The target was a bacterial DUF3168 domain-containing protein.

Target sequence: MAYPDAETVVCALLADIAPAVTYRTEKTPLPYIFVRRVGGSEDGITDRPIMRIETLAENRAASNDLMTQVRTRILNAACTTAGGALIDATTEVAGGQQAPYFNPEDRNIVSSYRFSFRHLPGTL

Starting minibinder: MSEFDRLFKRIEKKVDKSDKAGRKMIKIAKKLIKENKLNSAVEDVDAFTKAADKVDASEGTKKRHRRLFYDLVLKIAAQ

Modelled complex:
Amino acid sequence: MAYPDAETVVCALLADIAPAVTYRTEKTPLPYIFVRRVGGSEDGITDRPIMRIETLAENRAASNDLMTQVRTRILNAACTTAGGALIDATTEVAGGQQAPYFNPEDRNIVSSYRFSFRHLPGTL
Amino acid sequence: MSEFDRLFKRIEKKVDKSDKAGRKMIKIAKKLIKENKLNSAVEDVDAFTKAADKVDASEGTKKRHRRLFYDLVLKIAAQ
Repeated sequence: MAYPDAETVVCALLADIAPAVTYRTEKTPLPYIFVRRVGGSEDGITDRPIMRIETLAENRAASNDLMTQVRTRILNAACTTAGGALIDATTEVAGGQQAPYFNPEDRNIVSSYRFSFRHLPGTL
Repeated sequence: MSEFDRLFKRIEKKVDKSDKAGRKMIKIAKKLIKENKLNSAVEDVDAFTKAADKVDASEGTKKRHRRLFYDLVLKIAAQ
């Protein structure tokens, strides 16, 4: 039995907002949503990843608008499906914030969410 | 009485009869179970979510009923 791949599920959840990716370069076209599993735990029944989400758009205001849409989508995703998987629960760990140590034209907005994915007995 | 009927009676007792939106969502859930035979948990949850989104109800009411149906589907899948 395996848990859903958290990055695949979250990318599928967000894909109609903007291109959602787990890998990027300086040539990656704007806008996009960068999705990464950065921590969490699992207990043999539920996987509880912490997912770091970064939005990058033409400017900081556009990145903020994109993050607002991302936040609404994630916080309304509990007890729904994405990417062929069930989403048990979502909670916000850290709200949108600008990445530190970059020039004032830094467009990145970063947030973190905890997802819960169920490991169903004997199937899926 | 089936296990489904017992579970729905319990849910119906928790929903105020003046809660028109909540009662409509219970009707949707009963129809899905009756007509679809609960093909898979993912399909059933997706079908309920899409149908319930059309109901004119608060986000809190929608979230509550999504949780109730989700838990029912998972309980059946664990049998």

All structures and outcomes here were computed, so they reflect predictions rather than measured affinities.

## Step 1

Y70F + L74M vs. the starting design: predicted stronger. Both mutations sat in binder helix 4. F70 lost the tyrosine's hydrogen bond to target D88, but its ring still lay against target C79, L86 and D88, and now reached I87. M74 settled against target R118 and L120, which leucine had only grazed. The extra packing may have paid for the lost bond, as may a new salt bridge from binder R67 to target D88. Both mutations were kept.

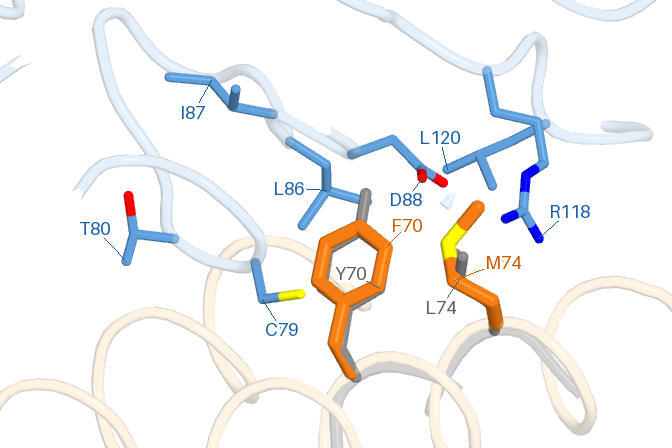
Y70F + L74M near target C79, L86, D88, R118 and L120, with old side chains gray, new ones orange and target residues blue. In every panel, a dashed line is a polar contact in that particular model; some don't hold up in repeat predictions, and the text doesn't count them.

## Step 2

Per the model, A41V + F70I probably lowered affinity relative to the best design so far. V41, in helix 3, gained packing against target L120 and P121. I70 held on to target C79 and L86 but lost I87 and D88, and binder V42 slipped off target L86. A short, branched side chain may not span the surface that the ring covered. Neither mutation was kept.

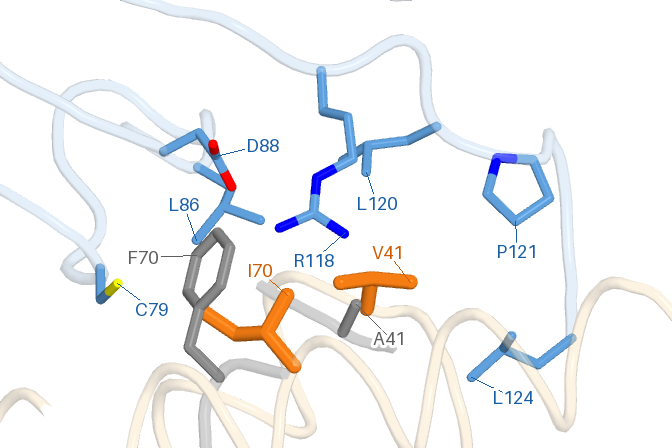
A41V + F70I with target C79, L86, D88, L120 and P121.

## Step 3

If tested, V45A + D46Q would be expected to come out far behind the best design so far. In helix 3, V45 had rested against target T80, T81 and L86, while D46 hydrogen-bonded to target T81. The variant could not be placed reliably on the target, leaving no new contacts to read. Losing valine's hydrophobic bulk was a plausible cause, but D46Q may have contributed. Both were dropped.

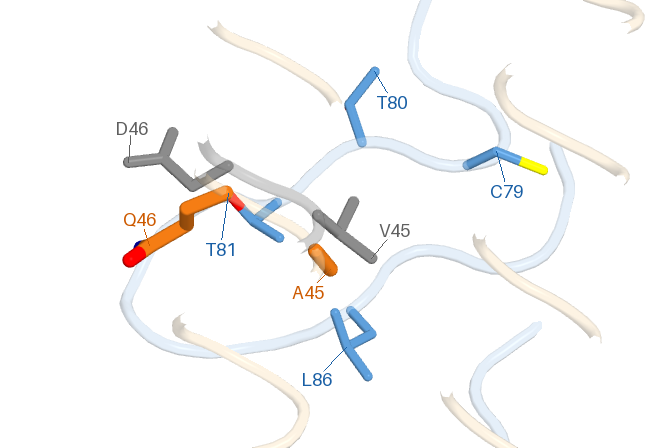
V45A + D46Q with target C79, T80, T81 and L86.

## Step 4

D44L + M74L was likely an improvement in predicted binding. D44, in helix 3, had lacked a steady partner, whereas L44 met L124, the last residue of the target chain. Binder E3 also reached that leucine, and binder N39 touched target T123 and formed a backbone-to-backbone hydrogen bond with L124. Replacing a charge with a nonpolar side chain probably gave the target's tail somewhere to settle, although the restored L74 also traded target L120 for L86. Both mutations went forward.

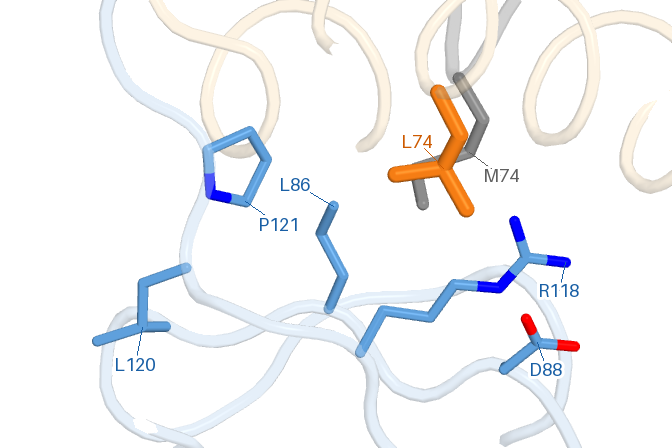
M74L among target L86, D88, R118, L120 and P121.

## Step 5

D46T + R66K in the binder: predicted to be on par with the best design so far. T46 hydrogen-bonded to target T81, which D46 by now only brushed. In helix 4, both arginine and lysine at 66 made just glancing contact around target C79 and T80. These loosely engaged positions seemed to tolerate polar swaps, and the step 4 design stayed.

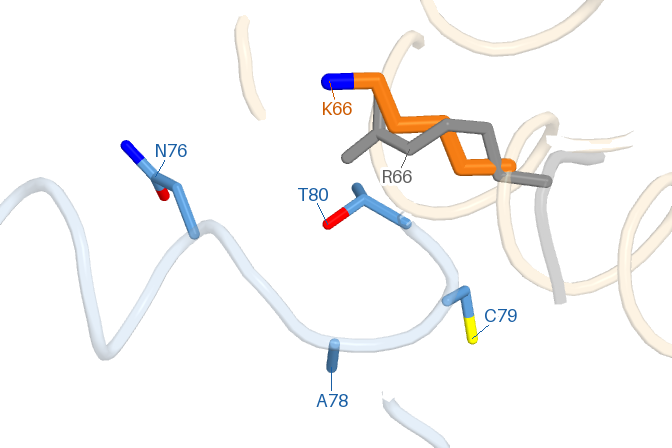
R66K beside target N76, A78, C79 and T80.

## Step 6

The computed binding call for R67K + F70D was a large loss. Binder R67 had leaned on target C79 and held target D88 through both its backbone and its charge, next to the patch covered by binder F70. No dependable pose emerged for the variant. Aspartate would remove the ring's packing and put a negative charge near target D88, while lysine might not reproduce arginine's bonding. Both were discarded.

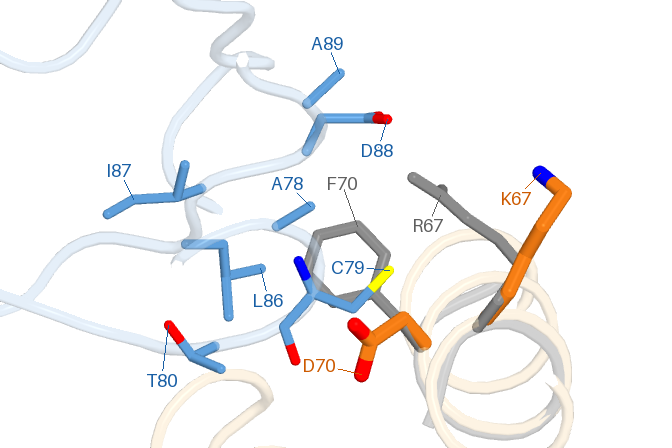
R67K + F70D laid onto the earlier design's pose, near target C79, L86, I87 and D88.

## Step 7

K63A + F70K vs. the best design so far: predicted far weaker. A63, in helix 4, lost the lysine's hydrogen bond to target N76. The binder adopted a different pose, with K70 forming salt bridges to target D5 and E7 and touching T22. A charged side chain probably suited the largely nonpolar patch at target C79 and L86 poorly, and the new bridges did not compensate. Neither mutation survived.

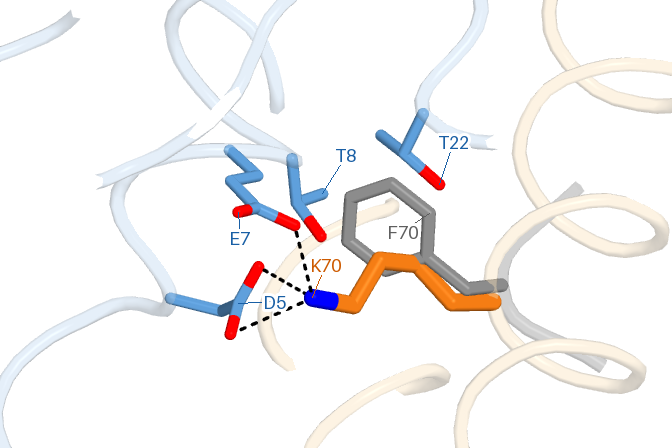
F70K near target D5, E7 and T22, with the old binder laid onto the new pose.

## Step 8

Per the model, D46S + R66F + F70K probably lowered affinity sharply. The pose changed again, with K70 pairing with target D5 and E7, while S46 only skimmed target L120 and F66 skimmed target D5. Binder K63 was intact this time, which pointed to the shared F70K as the likely driver in both steps. The set was dropped.

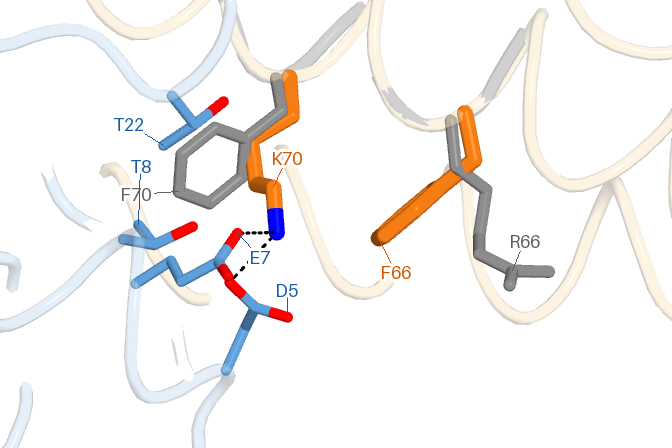
R66F + F70K near target D5, E7 and T22, with the old binder laid onto the new pose.

## Step 9

If tested, N39Y + L44I + D46K would be expected to trail the best design so far. Y39, in a binder loop, kept the backbone hydrogen bond to target L124 but lost contact with T123. I44 still met target L124, and K46 remained marginal at target T81. Tyrosine may have fitted the target's tail less well, though these small contact changes did not single out a cause. None was kept.

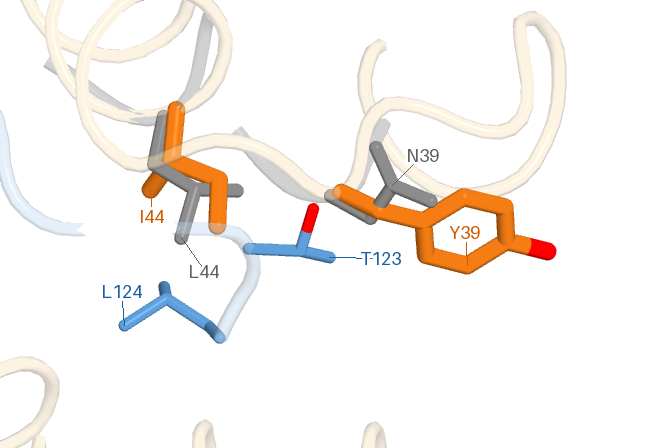
N39Y + L44I beside target T123 and L124.

## Step 10

V45I + F70W + A77M was likely a major setback for predicted binding. W70 added target T80 and a hydrogen bond to D88, and M77, late in helix 4, extended from target P121 to T123 and L124. However, I45 lost target T80 and T81, binder V42 lost target G84 and A85, and binder K63 let go of target N76. The added bulk may have pushed neighbouring contacts apart. All three were dropped.

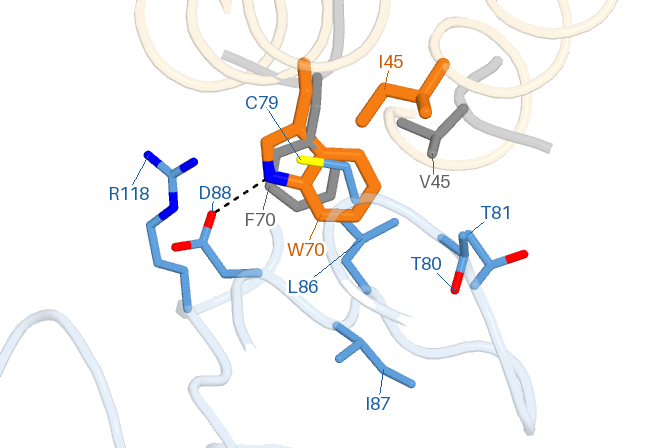
V45I + F70W with target C79, T80, T81, L86 and D88.

## Step 11

R67P + I76T in the binder: predicted to bind far more poorly than the best design so far. P67 still touched target C79 but lost both the salt bridge and the backbone hydrogen bond to target D88. Proline also lacks a backbone NH and may have distorted helix 4. T76 sat closer against target L124 than isoleucine had, but the pair was not kept.

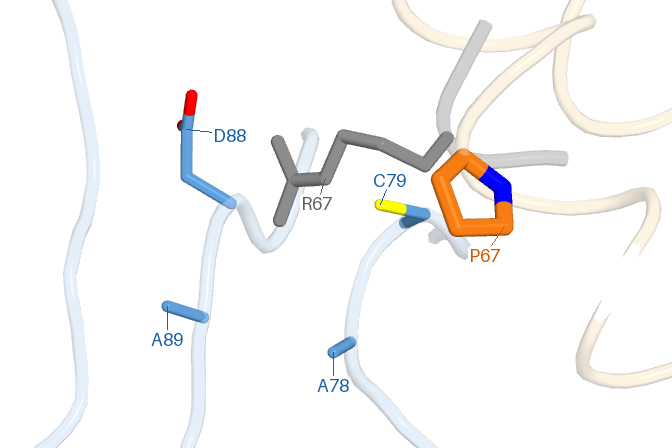
R67P near target A78, C79, D88 and A89.

## Step 12

The computed binding call for V42A + R67E was a heavy loss. V42, in helix 3, had nestled among target T81, G84, A85 and L86, a surface that alanine hardly reached. E67 kept target C79 but lost arginine's bonds to target D88, which its negative charge would tend to repel. Either change could have done the damage, and both were discarded.

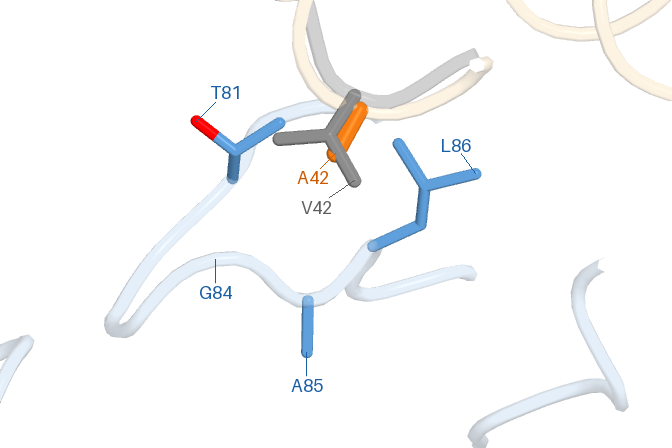
V42A facing target T81, G84, A85 and L86.

## Step 13

N39Q + L44F vs. the best design so far: predicted about equivalent. Q39 preserved both the contact with target T123 and the backbone bond to L124, and F44 took over leucine's packing against target L124. Binder A77 gained that leucine as binder E3 lost it. The target's tail seemed to accept more than one hydrophobic shape, and the step 4 design remained in place.

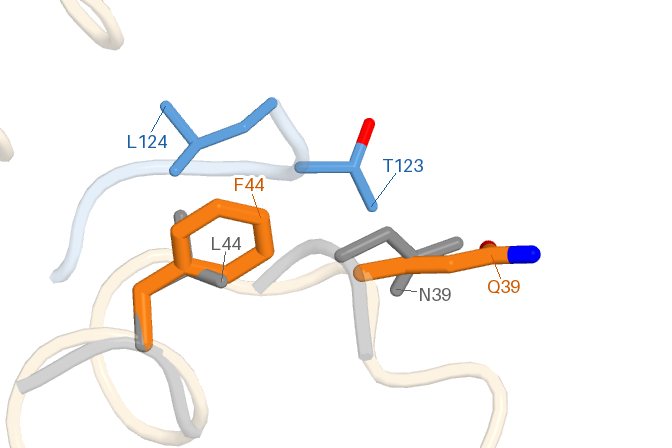
N39Q + L44F beside target T123 and L124.

## Step 14

Per the model, E3A + F70L probably reduced affinity. A3, in helix 1, touched target L124 as glutamate had. L70 retained target C79, L86 and D88 but lost I87, suggesting again that an aliphatic side chain covered this strand surface less well than a flat ring. New hydrogen bonds from binder K63 and R66 to the target backbone did not make up the difference, and neither mutation was kept.

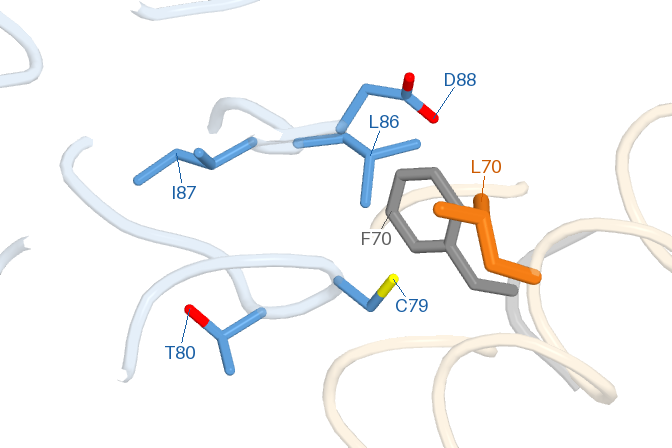
F70L against target C79, T80, L86, I87 and D88.

## Step 15

If tested, E3K + V42I + F70Y would be expected to come out ahead of the best design so far. Y70 kept all of phenylalanine's packing and hydrogen-bonded to both the backbone and side chain of target D88, although binder R67 lost its salt bridge there. I42 exchanged target G84 and A85 for L120, and K3 stayed on target L124.

Unlike the starting tyrosine, this one also reached target I87. Since the opposite swap had been part of a gain in step 1, the hydroxyl's value may have depended on its surroundings, or the accompanying mutations may have mattered more. All three went forward.

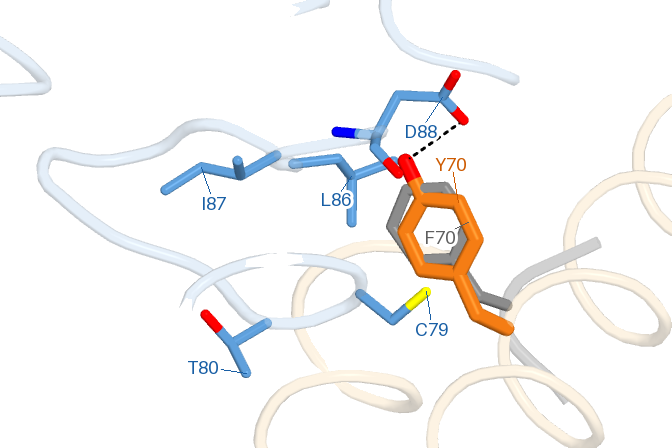
F70Y against target C79, T80, L86, I87 and D88.

## Step 16

N39L + A41S + L74W was likely a setback for predicted binding. S41 added a hydrogen bond to the backbone of target G122, and W74 added target L86 to its contacts with R118 and P121. L39 kept the backbone bond to target L124 but lost T123, as tyrosine had in step 9. That loss or tryptophan's bulk may have outweighed the gains. The step 15 design stayed.

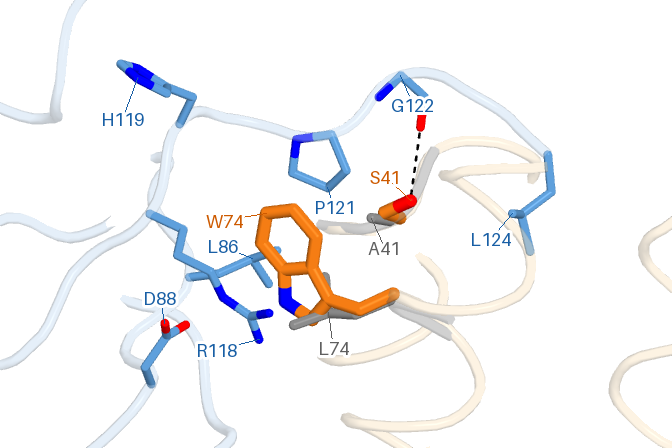
A41S + L74W near target L86, R118, P121 and G122.

## Step 17

I42V + Y70M in the binder: predicted to be a much poorer binder than the best design so far. M70 lost target I87 and the hydrogen bonds to D88. V42 regained target G84 but gave up L120. Binder R67 recovered its salt bridge, yet binder D71 now sat near the like charge of target D88. Losing the ring probably contributed, in line with earlier steps, and both mutations were dropped.

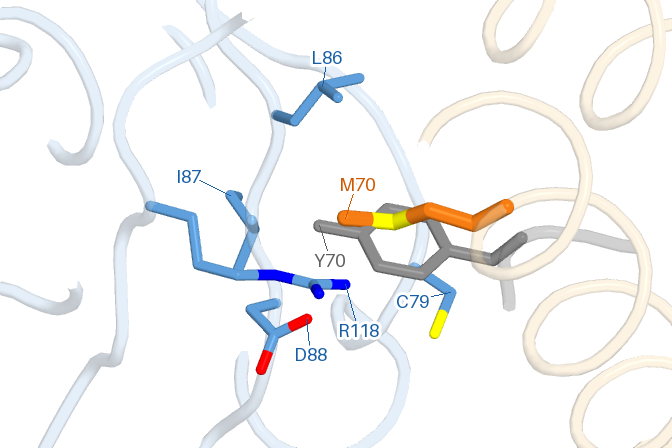
Y70M with target C79, L86, I87, D88 and R118.

## The best design and what the target wants

The overall best design came from step 15. It differed from the start by E3K + V42I + D44L, had a confidently modelled interface, and was predicted to bind far better.

Final sequence: MSKFDRLFKRIEKKVDKSDKAGRKMIKIAKKLIKENKLNSAIELVDAFTKAADKVDASEGTKKRHRRLFYDLVLKIAAQ

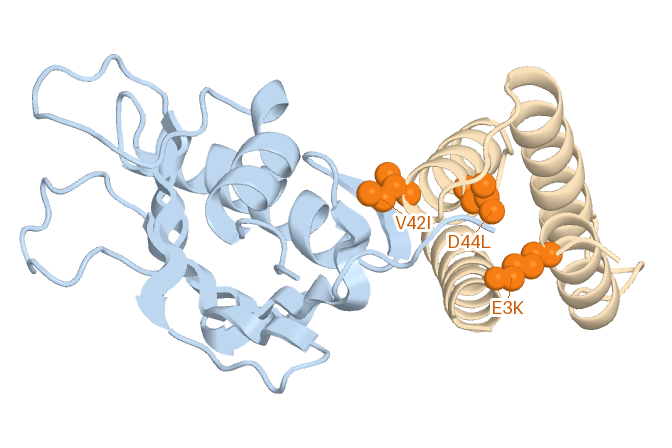
The final complex, with the target pale blue, the binder pale orange and the side chains changed by E3K + V42I + D44L as orange spheres.

Mutations always came in groups, so preferences at single positions are inferences. The predictions most consistently favored tyrosine or phenylalanine at binder position 70, lying across target C79, L86, I87 and D88. Variants with a charged residue, an aliphatic one or tryptophan there all fell behind. Nearby, they favored arginine at binder 67 to reach target D88, valine at 45 against target T80, T81 and L86, and isoleucine or valine at 42 against target T81 and L86.

At the target's tail, the predictions favored a hydrophobic side chain at binder 44 for target L124, asparagine or glutamine at 39 for target T123, and leucine at 74 beside target R118 and P121. Binder K63, R66 and D46 supplied polar contacts around the edge, and the latter two tolerated a paired polar swap. The changes to avoid, as modelled, were removing the ring at 70, placing proline or an acid at 67, shrinking 42 or 45 to alanine, and crowding 45, 70 and 77 with larger side chains all at once.